Mutating a minibinder against a Spo0A homolog

The target is the Stage 0 sporulation protein A homolog from Lachnospiraceae: MSDIIIAFPNPGDSKVLRSILIKNGYSIVGVVASGAKAINLCDDIDYGIVICAYQLGDMQYMELSENINESCELLLICSPNKLNEPLSENINFLPMPFKVTELVKKVGEISDKLYYERKRKKKQTERGSKNFLTIQRAKELLIKYKKMTEPQAHKYLQSSSMKNGDTIISTAKKICLLYGGKE

The starting design is a 64-residue minibinder: DPAENGTPEERADYARRQVLMKRYRALYLELLDRGATEVEYPFLEDKTVPEQKAAIAVLEKALA

Predicted complex (target, then binder):
Amino acid sequence: MSDIIIAFPNPGDSKVLRSILIKNGYSIVGVVASGAKAINLCDDIDYGIVICAYQLGDMQYMELSENINESCELLLICSPNKLNEPLSENINFLPMPFKVTELVKKVGEISDKLYYERKRKKKQTERGSKNFLTIQRAKELLIKYKKMTEPQAHKYLQSSSMKNGDTIISTAKKICLLYGGKE
Amino acid sequence: DPAENGTPEERADYARRQVLMKRYRALYLELLDRGATEVEYPFLEDKTVPEQKAAIAVLEKALA
């Protein structure tokens, strides 16, 4: 479940939103009336949802969207007649009036998007770490079996990759296959 | 500030609308406690006193 920040100028509206979301299993990390406070809360979390009104005491939703942590998503709730221009792609929107089911569905959709983005980034980080270890092993095998220094092994990987039109990781994997069984 | 700026009539209207919105939210929260999921939450700040009273009457009927 994503962490939620409620940024609304009216505490009555905030109380209603909080009541709906808590009943549906969401964690509310903050209820604030200013964009500055919402931004500060976002800096302390990853993959959160900021639910905001059109206008806060210190800024409008657009300025808030430009300043929140990039890992957080913004959900704007307002009457459609306040919107003079199309919303940018990075702003999620729920028109007022809304039903409980519509709010919960929209928040769930954003929460799912953040969950998959978190998983995708974790896989990218894990793949990068795996590639680094494979390259290091290839260098170690070249040092051990081809009597290279570390700088020579590094240059060999680069030169071999460029000559063959392969990536460095593809070259390293071939070297691990060639020499890896000898351990 | 609408509570401080405007004619006496405008200030009274603003004050009345604030009272009605507070009443509306209290009723809405009671409906939520009963498990209502299909009741709309409107933006009442844009509504006139008669419109706010009509919205309140709908919730009062649903709670009856």

The site combines a helical surface of the target (G12, D13, K15, V16, I20, K23) with its M96 to V100 stretch. The binder's first helix meets the helical surface through R25, Y28, L29, L32 and D33. A binder loop, including T37, E38, E40, Y41 and F43, runs along the stretch. All structures and binding outcomes here are computed from models of the complex, not measured. Each variant adds one mutation to the best design so far and is compared with it.

1. Q: Would you expect Y41->R to loosen the binder's hold on the target? A: Yes, the predicted hold is far looser, so the starting design stays. The tyrosine hydrogen-bonds to target D13, packs on target D13, V16, M96 and F98, and pairs backbones with F98. Arginine makes a salt bridge with D13 but loses V16, and binder T37 loses its backbone bond to target V100. Charge pairing apparently cannot replace the ring's fit.

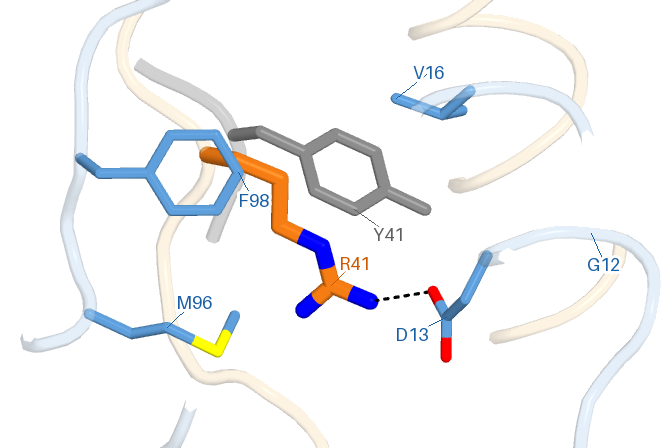
Y41->R near target D13, V16, M96 and F98, with the old side chain gray, the new one orange and target residues blue. Each close-up shows one of several predicted models, with close polar atoms joined by dashes; a bond that most other predictions lack is treated as absent in the text.

2. Q: Is the Y41->I variant worth synthesizing for tighter binding? A: No, it is predicted to bind far worse. The model finds no reliable placement, so there are no new contacts to read. Isoleucine is hydrophobic, but it lacks tyrosine's reach, flat ring and hydroxyl.

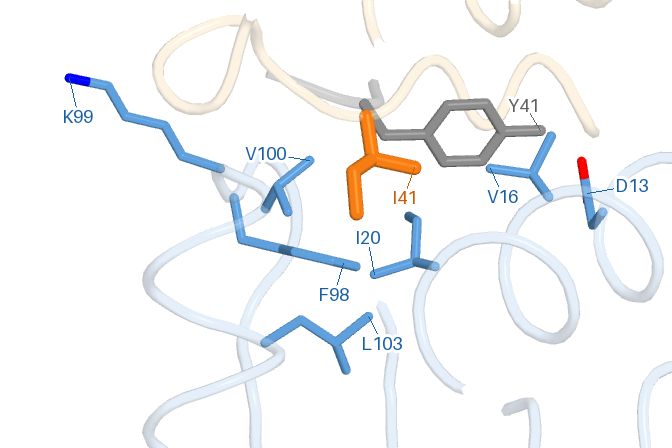
Y41->I near target D13, V16, I20 and F98.

3. Q: Is the Y41->L variant better, worse or the same for binding? A: Far worse, by prediction. Leucine still packs on target V16 and F98 and keeps the backbone bond to F98, but gives up target D13 and M96. Binder F43 picks up target D13, L17 and F98, while binder T37 loses its bond to target V100. Hydrophobic packing alone seems insufficient here.

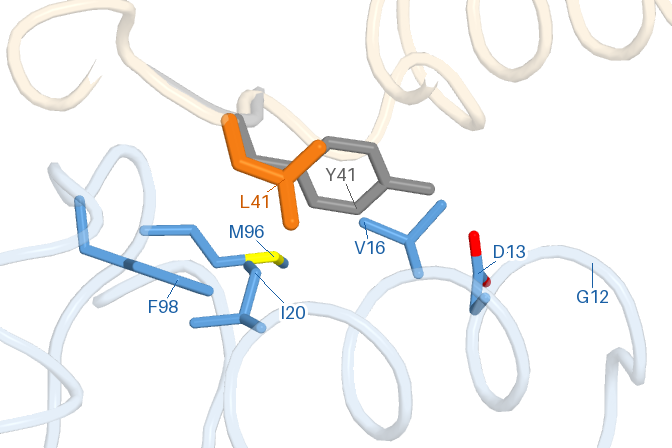
Y41->L near target D13, V16, M96 and F98.

4. Q: Would you expect Y28->N to loosen the hold? A: Yes, the modelled hold weakens greatly. Y28, on the binder's first helix, rests against target V16, and with asparagine the complex has no dependable arrangement. A short polar side chain is probably poor cover for that nonpolar valine.

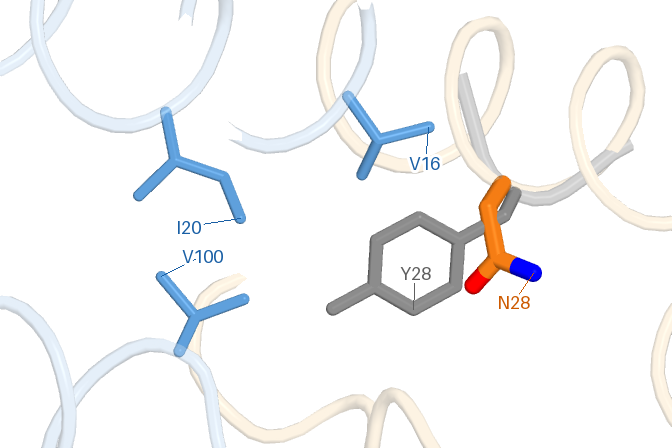
Y28->N near target V16, I20 and V100.

5. Q: Is Y41->Q worth making for tighter binding? A: No, it is expected to bind worse. Glutamine only grazes target P97 and F98, leaving neither the D13 hydrogen bond nor the backbone pairing with F98. Binder P42 and F43 find new contacts, but binder E40 leaves target P97 and F98. The ability to hydrogen-bond does not appear to be enough without the ring.

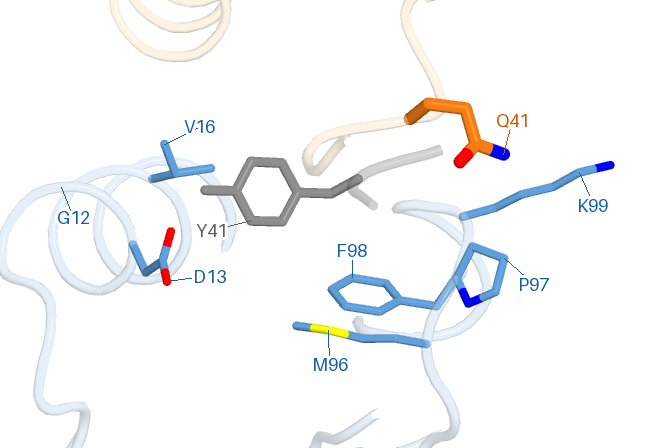
Y41->Q near target D13, V16, P97 and F98.

6. Q: Does R25->Q make binding better, worse or the same? A: Better, in the prediction, and this becomes the best design so far. On the first helix, arginine packs on target G12 and V16 and forms a salt bridge with target D13. Glutamine keeps the packing and hydrogen-bonds to both target N10 and D13. A shorter, neutral amide may fit this polar edge more neatly than a long, charged side chain.

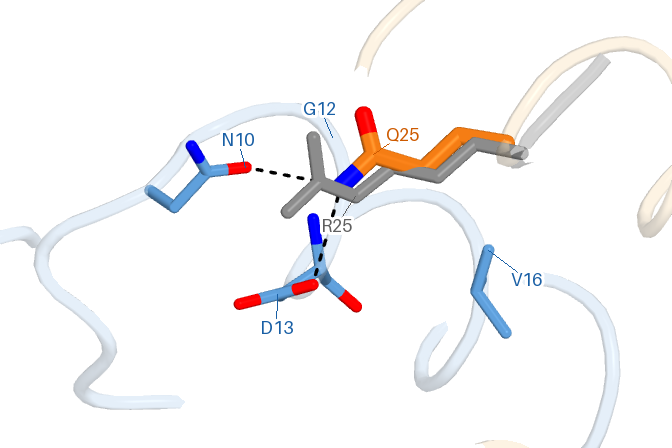
R25->Q near target N10, G12, D13 and V16.

7. Q: Would you expect Y41->F to loosen the hold? A: Yes, the computed hold is much looser. Phenylalanine keeps the packing on target D13, V16 and F98 and the backbone bond, and adds target L17, but it cannot hydrogen-bond to D13. Binder Q25 also loses target N10, and binder E40 loses target F98 and K99. Since only the hydroxyl is removed, its bond to D13 probably helps seat the interface.

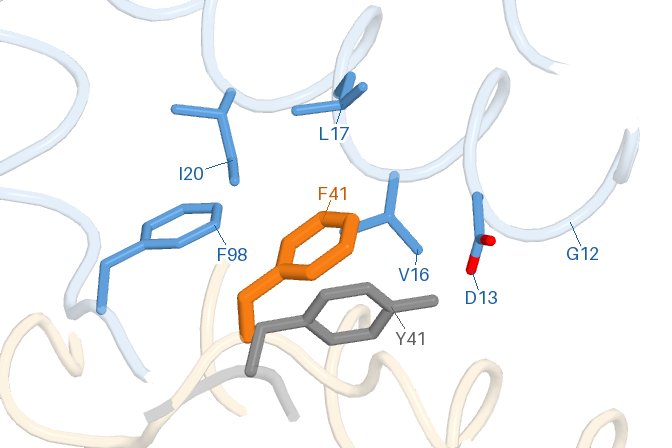
Y41->F near target D13, V16, L17 and F98.

8. Q: Is E40->D worth synthesizing for tighter binding? A: Probably not, as predicted binding is about unchanged, and E40 stays. In the binder loop, glutamate lies against target P97, F98 and K99. The shorter aspartate keeps P97 and forms a salt bridge with K99, while binder E38 loses its own bridge to that lysine. The exchange of partners may simply cancel out.

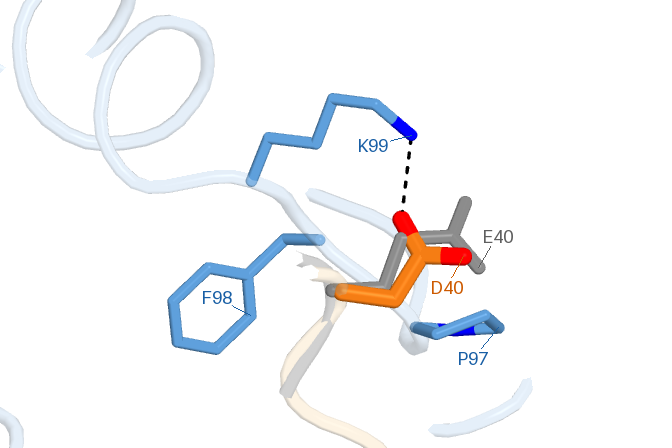
E40->D near target P97, F98 and K99.

9. Q: Is V39->T better, worse or the same for binding? A: It is predicted to be better, and it joins R25->Q in the best design so far. This loop valine only brushes target F98, K99 and V100, and threonine only brushes F98 and K99. The contacts do not explain the gain. Threonine has a similar shape with a hydroxyl in place of a methyl, which might suit the loop itself.

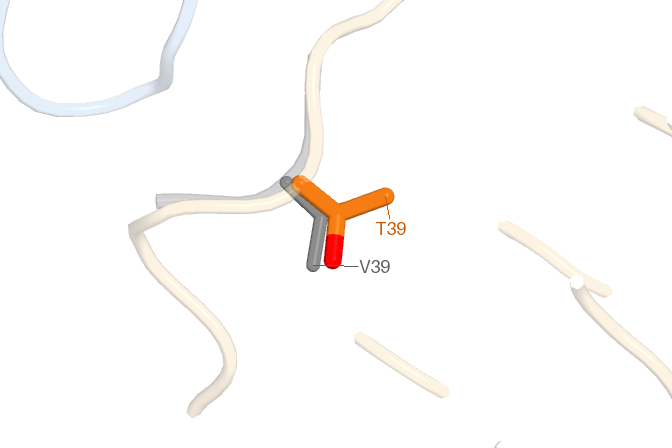
V39->T, with no target residue close enough to be drawn.

10. Q: Would you expect Y41->T to loosen the hold? A: Yes, a large loss is predicted. Threonine hydrogen-bonds to the backbone of target F98 but leaves target D13, V16 and M96. The binder shifts, bringing its L32 against target S19 and K23 and breaking the bridge from its E38 to target K99. This hydroxyl likely sits too near the backbone to stand in for tyrosine's.

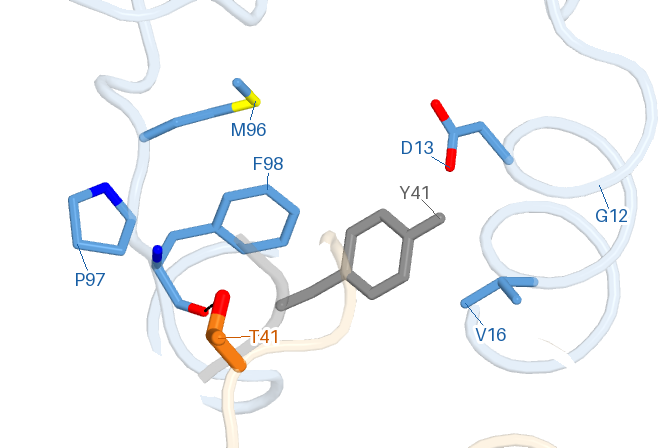
Y41->T near target D13, V16, M96 and F98.

11. Q: Is T37->Q worth making for tighter binding? A: Probably not, since modelled binding is about the same, and T37 stays. This loop threonine packs on target V100, whereas the glutamine variant meets V100 through a backbone-to-backbone hydrogen bond. Binder E40 also loses target F98. Backbone pairing needs no particular side chain, which may explain the tolerance.

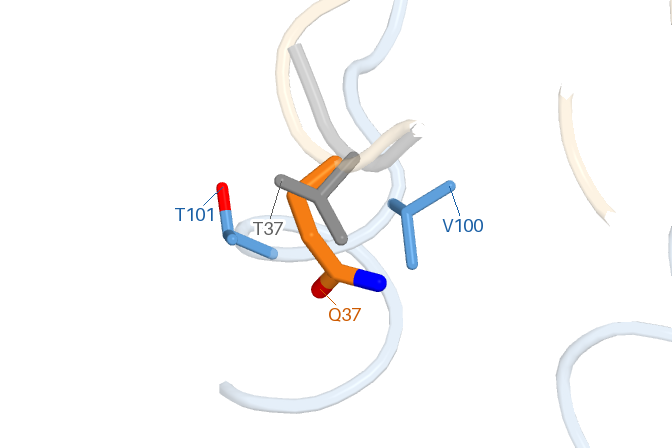
T37->Q near target V100 and T101.

12. Q: Does L32->R make binding better, worse or the same? A: Far worse, by prediction. Leucine, on the first helix, packs on target I20 and has a backbone hydrogen bond to target K23. Arginine touches target I20, K23 and V100, but loses that bond and places a positive charge beside the lysine. Repulsion, along with charge on a nonpolar patch, probably outweighs a new bond from binder Q18 to target N10.

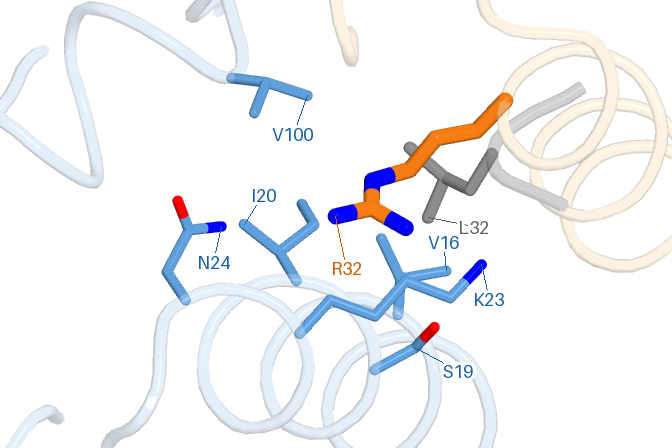
L32->R near target I20, K23 and V100.

13. Q: Would you expect Y41->M to loosen the hold? A: Yes, the predicted hold is far weaker. No trustworthy complex emerges to compare with tyrosine's contacts at target D13, V16, M96 and F98. Methionine is long and nonpolar, but it supplies neither a rigid ring nor a hydrogen-bond donor for D13.

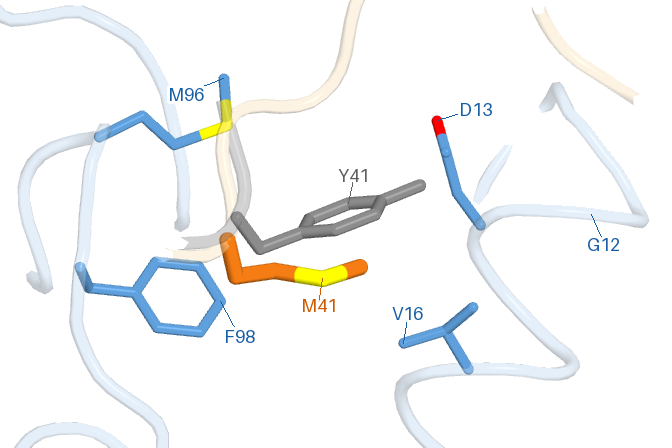
Y41->M near target D13, V16, M96 and F98.

14. Q: Is Y28->A worth synthesizing for tighter binding? A: No, it is expected to bind much worse. Alanine still touches target V16, but the binder settles in a different position and its Q25 loses the hydrogen bonds to target N10 and D13. Together with the asparagine variant, this suggests that the bulk of Y28 helps position the helix.

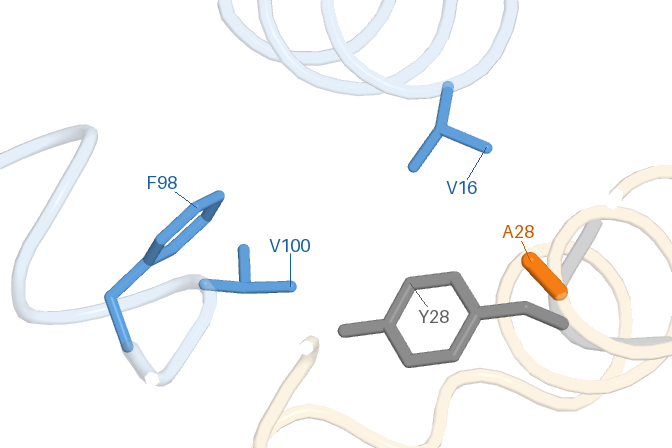
Y28->A near target V16, F98 and V100.

15. Q: Is P42->H better, worse or the same for binding? A: Better, as computed, and it is carried forward with R25->Q and V39->T. The loop proline barely reaches target M96 and P97, while histidine packs on P97. Binder T37 and E38 gain hydrogen bonds to target T101, and binder M21 meets target N10, though some packing is lost, including binder Y41 on target M96. The new ring contact and a less constrained backbone may both help.

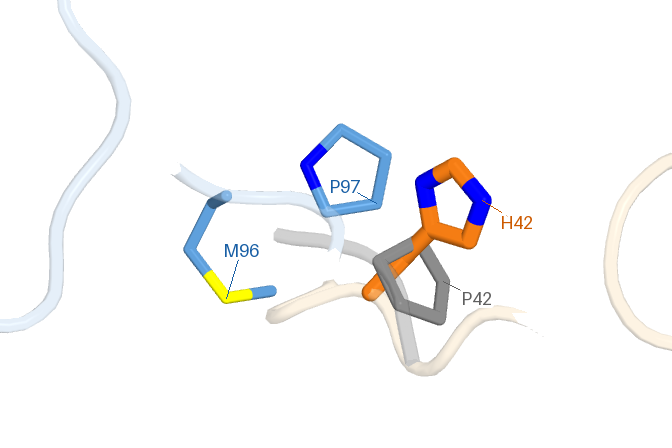
P42->H near target M96 and P97.

16. Q: Would you expect F43->R to loosen the hold? A: No, the predicted hold is about unchanged, and F43 stays. By now this loop phenylalanine packs on target F8, D13, I77, M96 and F98. Arginine keeps D13 and M96, adds target P9 and forms a salt bridge with D13, while binder E45 comes near that like-charged aspartate. The bridge may roughly offset the lost nonpolar packing.

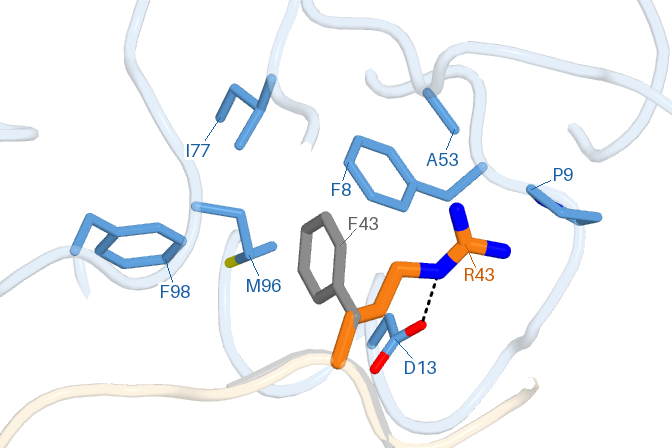
F43->R near target F8, P9, D13, I77, M96 and F98.

17. Q: Is E45->N worth making for tighter binding? A: Probably not, as predicted binding hardly changes, and E45 stays. This loop glutamate only skims target N10, and asparagine makes no lasting target contact. The position seems too peripheral for this change to matter.

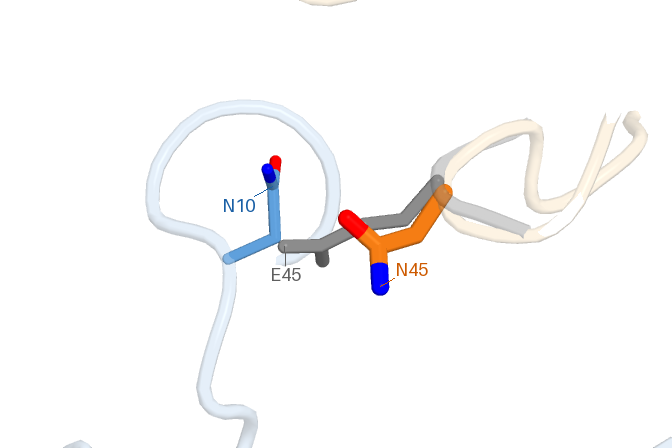
E45->N near target N10.

The best design overall carries R25->Q, V39->T and P42->H, and is predicted to bind far better than the starting design, with a confidently modelled interface: DPAENGTPEERADYARRQVLMKRYQALYLELLDRGATETEYHFLEDKTVPEQKAAIAVLEKALA

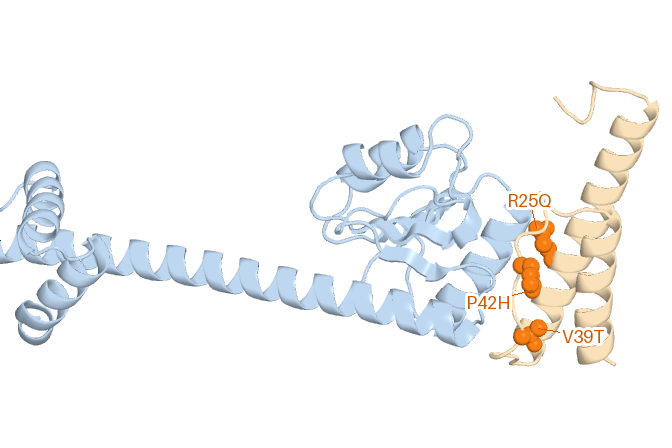
The whole final complex, with the target pale blue, the binder pale orange and the side chains that differ from the start as orange spheres.

What does this target want from a binder? Above all, the predictions favor tyrosine at binder position 41, with its ring on target V16 and F98, its hydroxyl at target D13 and its backbone paired with F98. Every replacement tried fares worse, even phenylalanine. On the binder helix, they favor a bulky ring at 28 over target V16, a nonpolar side chain at 32 against target I20, and glutamine at 25 to link target N10 and D13. Binder L29 on target K15 and V16, and the salt bridges from binder D33 and D46 to target K23 and K82, respectively, are present but untested.

In the binder loop, the predictions favor histidine at 42 against target P97 and, for unclear reasons, threonine at 39. Positions 37, 40, 43 and 45 each tolerate the substitution tried, without gain. The changes to avoid are replacing Y41, shrinking Y28, and putting a positive charge at 32 beside target K23.